The starting design was a 125-residue nanobody that sat with all three CDRs against a patch of strands and adjoining loops on dUTP diphosphatase. All structures and binding effects described here were predicted by computation, and none was measured in a laboratory.

Target sequence: MDLRVTKLDPRAVIPEYKTSLAACFDLTVIEDAIVPAHQQVLLRTGLGFGIPKEHAMLIFSRSSTFMKFGVILANGVGMIDSDYSGETDEIFLAVLNPGMDDVKIQAGSRVAQAMIIERPTMRFVEGPAEDINRGSFGTTGGHGAPGV

Starting nanobody: EVQLVESGGGVVQPGRSLRLSCAASGFTISTSFMHWVRQAPGKGLEWIGNIFNQRLLWYNPSLKSLVTISRDDSTNTLYLQMNSLRAEDTAIYYCARALTGILNDNAEGILFDYWGKGTLVTVSS

Co-folded model of the target and the binder:
């Protein structure tokens, strides 16, 4: 299955799967950045994607995102819909520095990773709760009563 | 060499409109986080707004009904349109570039790597 990728900036790095079984591809930032302590910023990738219909792109931290750079994704998991595919629809990485010192991220750093998933189309239908008490975590061996 | 040169300032009567320009050289504004910031006499810096593209265009909430930021990519020029000017809009107006973007209408913590020298706007009757 092909994924259209566009360099919206000549410095953009076309991603690749590092192994034949890799689930994610890395996203590379294209400019030096300072992320001030306790602040959140957008980092540029210079990339746009043609995400297929009935699919979405999810953006996750890599293990090195926090361990090496000291930042986390400010939105937790990035969610990119398939209609985000125009000439101005660059993928940005929203990062938060939860630490006490400013951090520097060099251009060329692989700060996040992404995957393409199929997503179902759903219609919301309001209705009553089912009459079966599942008690997923509120039911223990002899316990399950809420509110105590 | 990166340069930002503001122009279009001057003396203007209250209630009038004014458009400021910022000519950029040494880089391309259409792929940069561009900002307008002002400083009234005896006050700190006040962020006005920014533009990266039409989806990433935010304004200071207290000013957004009075200002419009735009650009002309063919002339590498950033604009600030100000309407219904008041005496409190008297300030030096700067354009500036950042290497990182903001996520909303709050520019706190953004670092600017280049500034213009500013253009003075005086609103007086």
């Amino acid at each position: 299955m092909d994924l259209r990728v566009t360099k919206l900036d000549p410095r953009a790095v076309i991603p690749e799967y590092k192994t034949s079984l890799a689930a994610c591809f890395d996203l590379t930032v294209i400019e030096d950045a300072i992320v001030p302590a306790h602040q959140q910023v957008l980092l540029r990738t210079g990339l746009g994607f043609g995400i297929p219909k009935e699919h979405a792109m999810l953006i996750f931290s890599r293990s090195s995102t926090f361990m090496k750079f000291g930042v986390i994704l400010a939105n937790g998991v990035g969610m990119i819909d398939s209609d985000y595919s125009g000439e101005t629809d660059e993928i940005f990485l929203a990062v938060l520095n939860p630490g006490m010192d400013d951090v520097k991220i060099q251009a060329g750093s692989r700060v996040a990773q992404a995957m393409i998933i199929e997503r179902p189309t759903m219609r919301f239908v309001e209705g009553p709760a089912e009459d079966i008490n599942r008690g997923s975590f509120g039911t223990t061996g002899g316990h399950g009563a809420p509110g105590v | 060499e990166v340069q930002l040169v503001e122009s279009g300032g001057g003396v203007v009567q209250p209630g009038r409109s004014l458009r400021l320009s910022c000519a950029a050289s040494g880089f391309t504004i259409s792929t940069s986080f561009m900002h307008w910031v002002r400083q009234a006499p005896g006050k700190g810096l006040e962020w006005i707004g920014n533009i990266f593209n039409q989806r990433l265009l935010w304004y200071n909430p207290s000013l957004k009904s009075l200002v419009t930021i735009s650009r002309d990519d063919s002339t590498n020029t950033l604009y600030l349109q100000m309407n219904s000017l008041r005496a409190e809009d008297t300030a030096i107006y700067y354009c500036a570039r950042a290497l990182t973007g903001i996520l909303n209408d709050n520019a706190e913590g953004i670092l600017f790597d280049y500034w213009g020298k500013g253009t003075l706007v005086t609103v007086s009757s």

Residues are numbered sequentially along each chain, without an antibody scheme. Binder F33 and F52 lay against target R44 and F92, while binder R55 formed a salt bridge with target D89. CDR3 covered the target strand from Q40 to L42 and reached target A33, I34 and P36. Each round was compared with the baseline, the best design up to that point.

## Round 1: L99->E/G109->T

In CDR3, L99 grazed target E31 and D32, and G109 grazed target P36 and Q39. The predicted effect of swapping both was strongly negative, and no reliable binding mode emerged. Charge repulsion at 99 or crowding at 109 could have been responsible.

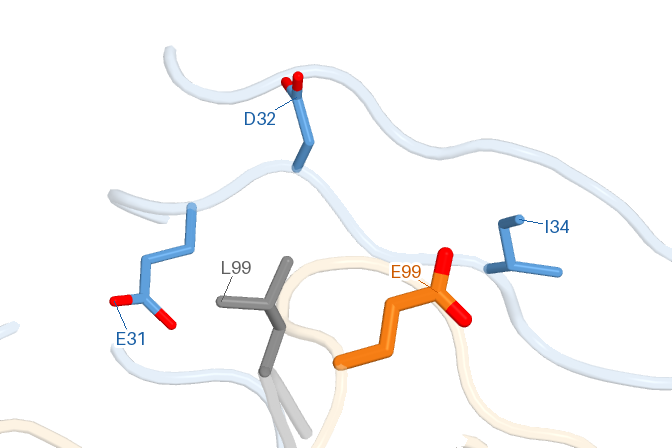
L99->E overlaid on the earlier pose near target E31, D32 and I34, with the old side chain gray, the new one orange and target residues blue. Throughout, dashed lines are the polar contacts of just the one model drawn; only those that persist from model to model count as bonds in the text.

## Round 2: T31->R

T31 in CDR1 made a backbone hydrogen bond to target R44. The arginine variant scored above the baseline and replaced it. R31 kept that bond and also rested against target D9, suggesting that a long, positive side chain suited this acidic spot.

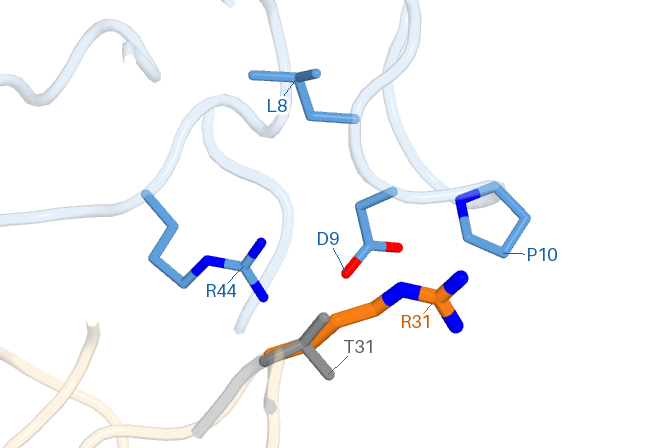
T31->R with target L8, D9, P10 and R44.

## Round 3: G101->Y/E108->Q

Binder G101 was hydrogen-bonded to target L42, backbone to backbone, and binder E108 only brushed target Q39. With both swapped, the modelled interface deteriorated sharply, leaving the nanobody's position uncertain. A tyrosine ring may have held the backbones apart, although its effect was not isolated.

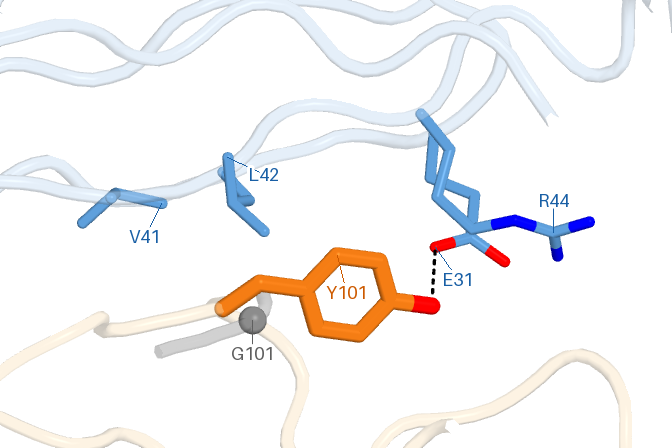
G101->Y with target E31, V41, L42 and R44.

## Round 4: F33->V/L103->W

F33 in CDR1 contacted target R44 and F92, while L103 in CDR3 nestled among target Q40, V41, L42 and A94. The variant scored far below the baseline and could not be placed reliably. Valine may have been too short for one site, or tryptophan too large for the other.

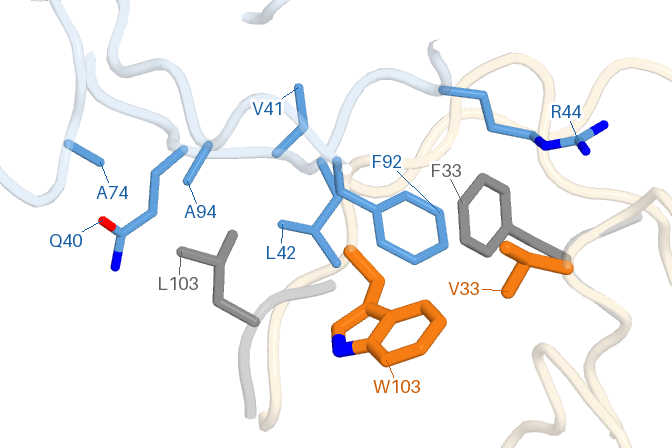
F33->V/L103->W overlaid on the earlier pose, with target residues including L42, R44, F92 and A94.

## Round 5: I102->V/L111->I

Within CDR3, I102 skimmed target L42, and L111 lay against target I34 and P36. The predicted effect was positive, and both swaps were carried forward. The new side chains had the same partners as the old, so the contacts did not explain the gain.

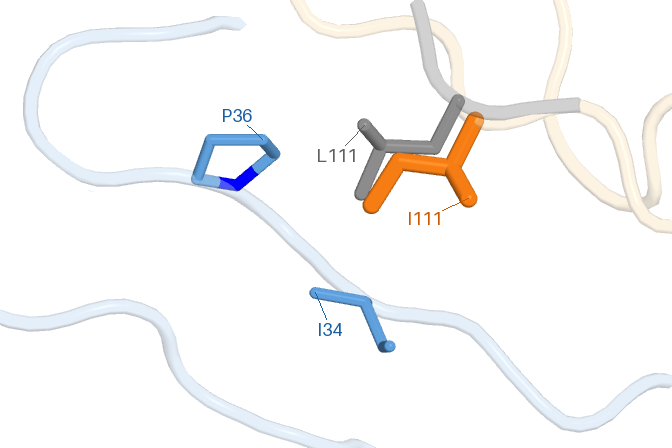
L111->I with target I34 and P36.

## Round 6: R55->N/L99->I

R55 in CDR2 leaned on target Y84 and paired with target D89, and binder L99 now rested on target E31. Swapping the two had a strongly negative predicted effect, with no dependable placement. Neutral asparagine could not keep the salt bridge, a plausible cause, though branching at 99 may also have mattered.

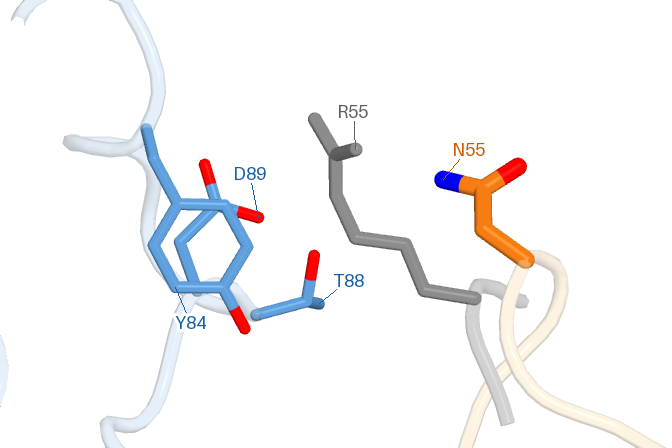
R55->N overlaid on the earlier pose, with target Y84, T88 and D89.

## Round 7: L56->Y/L99->V

L56 in CDR2 touched target L42 and F92, while binder L99 met target E31. The modelled interface deteriorated severely, and the new contacts were uncertain. Tyrosine may have overfilled a hydrophobic site, or valine may have lacked leucine's reach.

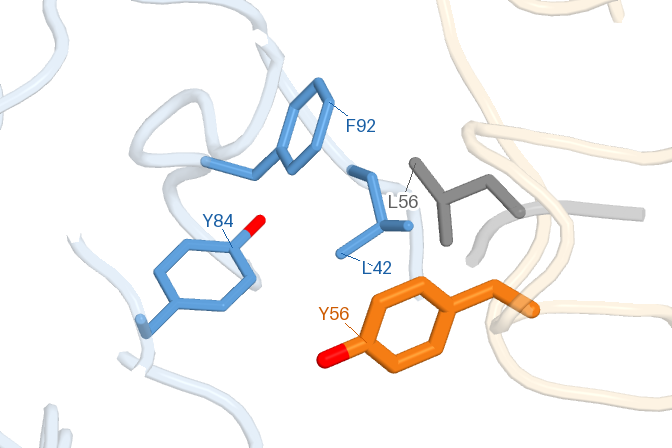
L56->Y with target L42, Y84 and F92.

## Round 8: L56->H/L103->G

Both binder leucines touched target L42, with L56 also meeting target F92, and L103 target Q40, V41 and A94. This pair scored far below the baseline and gave no trustworthy complex. Lost hydrophobic packing at either position or both was the likely reason.

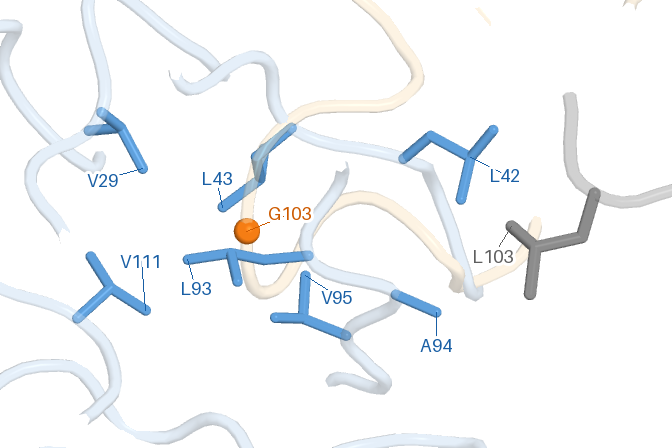
L103->G overlaid on the earlier pose, with target residues including L42, L43 and A94.

## Round 9: W58->Q

W58 in CDR2 had no consistent contact with the target. With glutamine there, the modelled interface improved, and the swap joined the baseline. Q58 made no lasting contact either, but binder R31 gained a salt bridge with target D9, and binder F52 reached target E90. The benefit was presumably indirect, perhaps through a small shift in the loops.

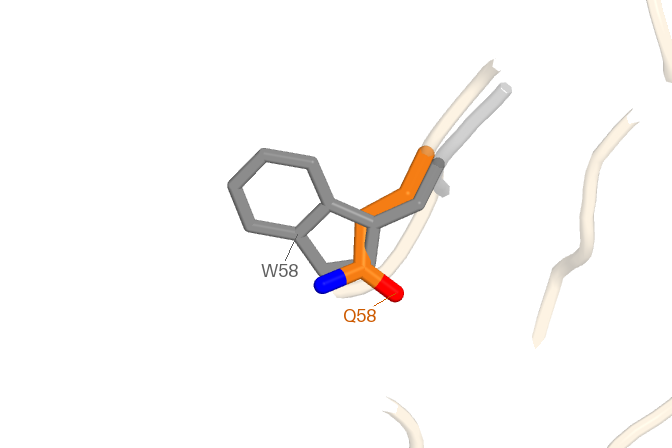
W58->Q, with no target residue near enough to draw.

## Round 10: T100->I

T100 in CDR3 sat against target A33 and V41. The predicted effect of this single swap was strongly negative, and the nanobody had no well-defined position. Although both neighbours were hydrophobic, the space may have been too tight for isoleucine, or threonine's hydroxyl may have supported the loop.

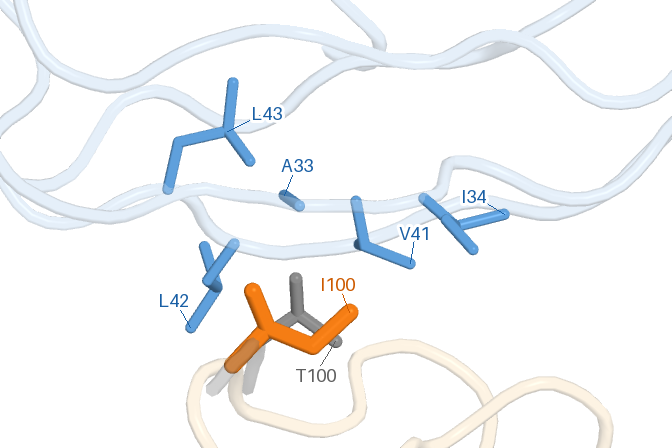
T100->I with target A33, I34, V41, L42 and L43.

## Round 11: L56->I

Binder L56 spanned target L42 and F92. Its isomer scored about level with the baseline, which was retained. I56 touched only target F92, and the salt bridge from binder R31 to target D9 disappeared. An aliphatic side chain of this size apparently sufficed.

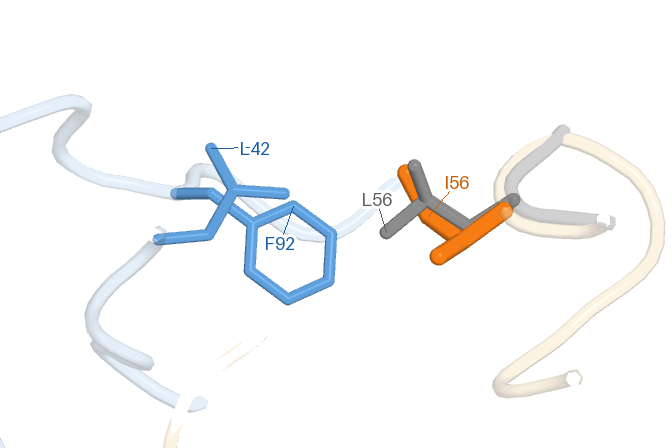
L56->I with target L42 and F92.

## Round 12: I111->V

In the baseline, binder I111 rested on target I34. The predicted effect of shortening it was neutral, and isoleucine stayed. Valine kept the same contact, so the extra carbon seemed dispensable.

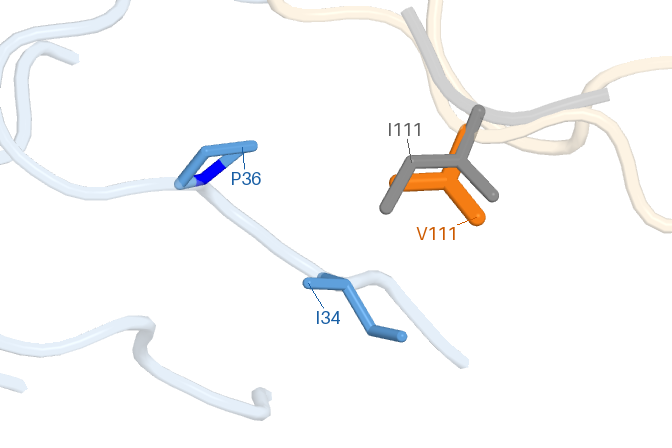
I111->V with target I34 and P36.

## Round 13: F33->Q

The ring of binder F33 lay against target R44 and F92. Glutamine scored far below the baseline, with no credible docked arrangement. The flat guanidinium and phenyl groups probably favored an aromatic partner, a reading that also fitted the valine variant in round 4.

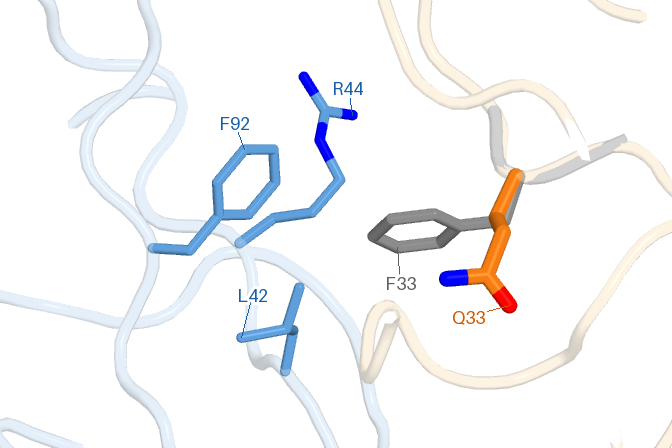
F33->Q overlaid on the earlier pose, with target L42, R44 and F92.

## Round 14: V102->I

Binder V102 made only glancing contact with target L42. Restoring isoleucine had no appreciable predicted effect, so valine remained. The contact stayed marginal, and binder R31 lost its salt bridge with target D9. This hinted that the gain in round 5 owed more to L111->I.

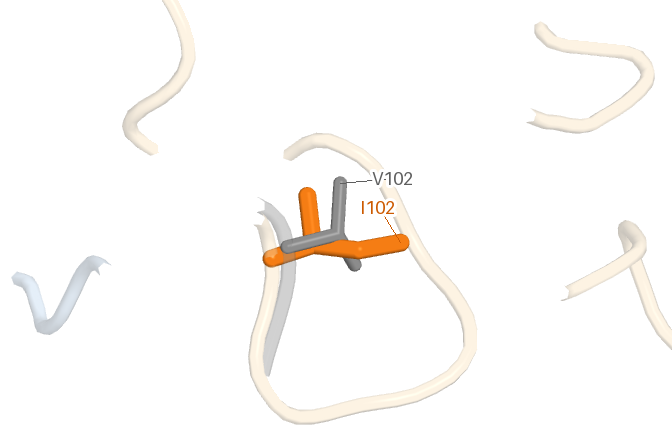
V102->I, with no target residue near enough to draw.

## Round 15: G109->L

G109 in CDR3 lightly touched target P36, Q39 and V41. The modelled interface deteriorated greatly with leucine. L109 pressed against target P36 and Q39, binder R55 gained a hydrogen bond to the backbone of target D83, and binder R31 lost its salt bridge. Despite the added contacts, the loop may have needed glycine's small size or flexibility, consistent with round 1.

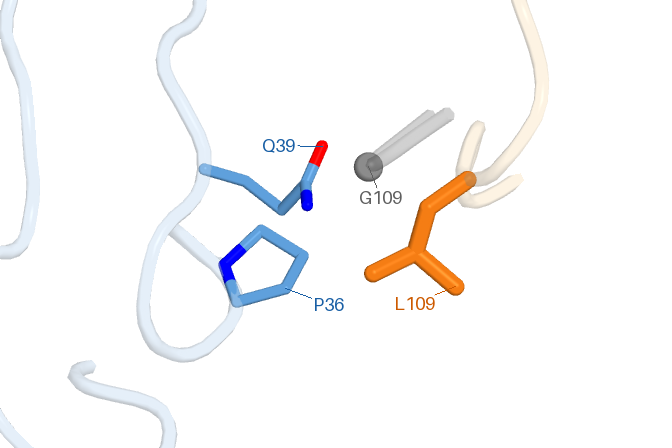
G109->L with target P36 and Q39.

## What the target favored

The best design carried T31->R/W58->Q/I102->V/L111->I. It scored far above the start, and its interface was predicted with confidence.

Final nanobody: EVQLVESGGGVVQPGRSLRLSCAASGFTISRSFMHWVRQAPGKGLEWIGNIFNQRLLQYNPSLKSLVTISRDDSTNTLYLQMNSLRAEDTAIYYCARALTGVLNDNAEGIIFDYWGKGTLVTVSS

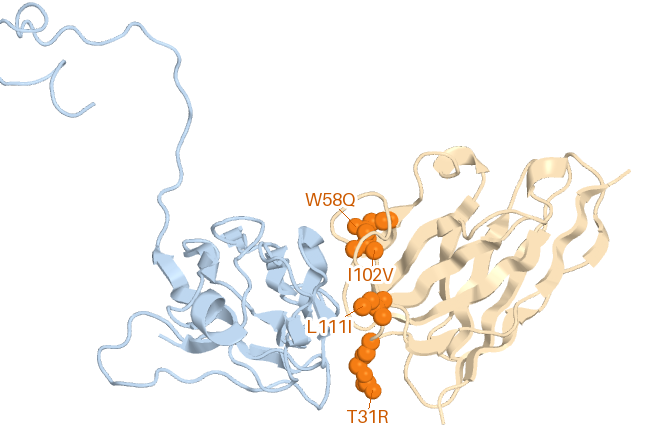
The final complex, with the target pale blue, the binder pale orange and side chains that differ from the start as orange spheres.

The predictions favored a hydrophobic core over target L42, R44 and F92: an aromatic ring at binder 33, beside the untested F52, and medium aliphatic side chains at 56 and probably 103. Around it, they favored arginine at binder 31 near target D9, and probably at 55 near target D89, although the D9 salt bridge itself could be lost at little predicted cost.

In CDR3, the models preferred threonine at 100, glycine at 109, isoleucine or valine at 111, and probably glycine at 101 for backbone pairing with target L42. Away from direct contact, glutamine was preferred to tryptophan at binder 58. The evidence for binder 55, 99, 101 and 103 came only from paired swaps. The changes most clearly disfavored were removing the ring at 33 and adding bulk at 100 or 109.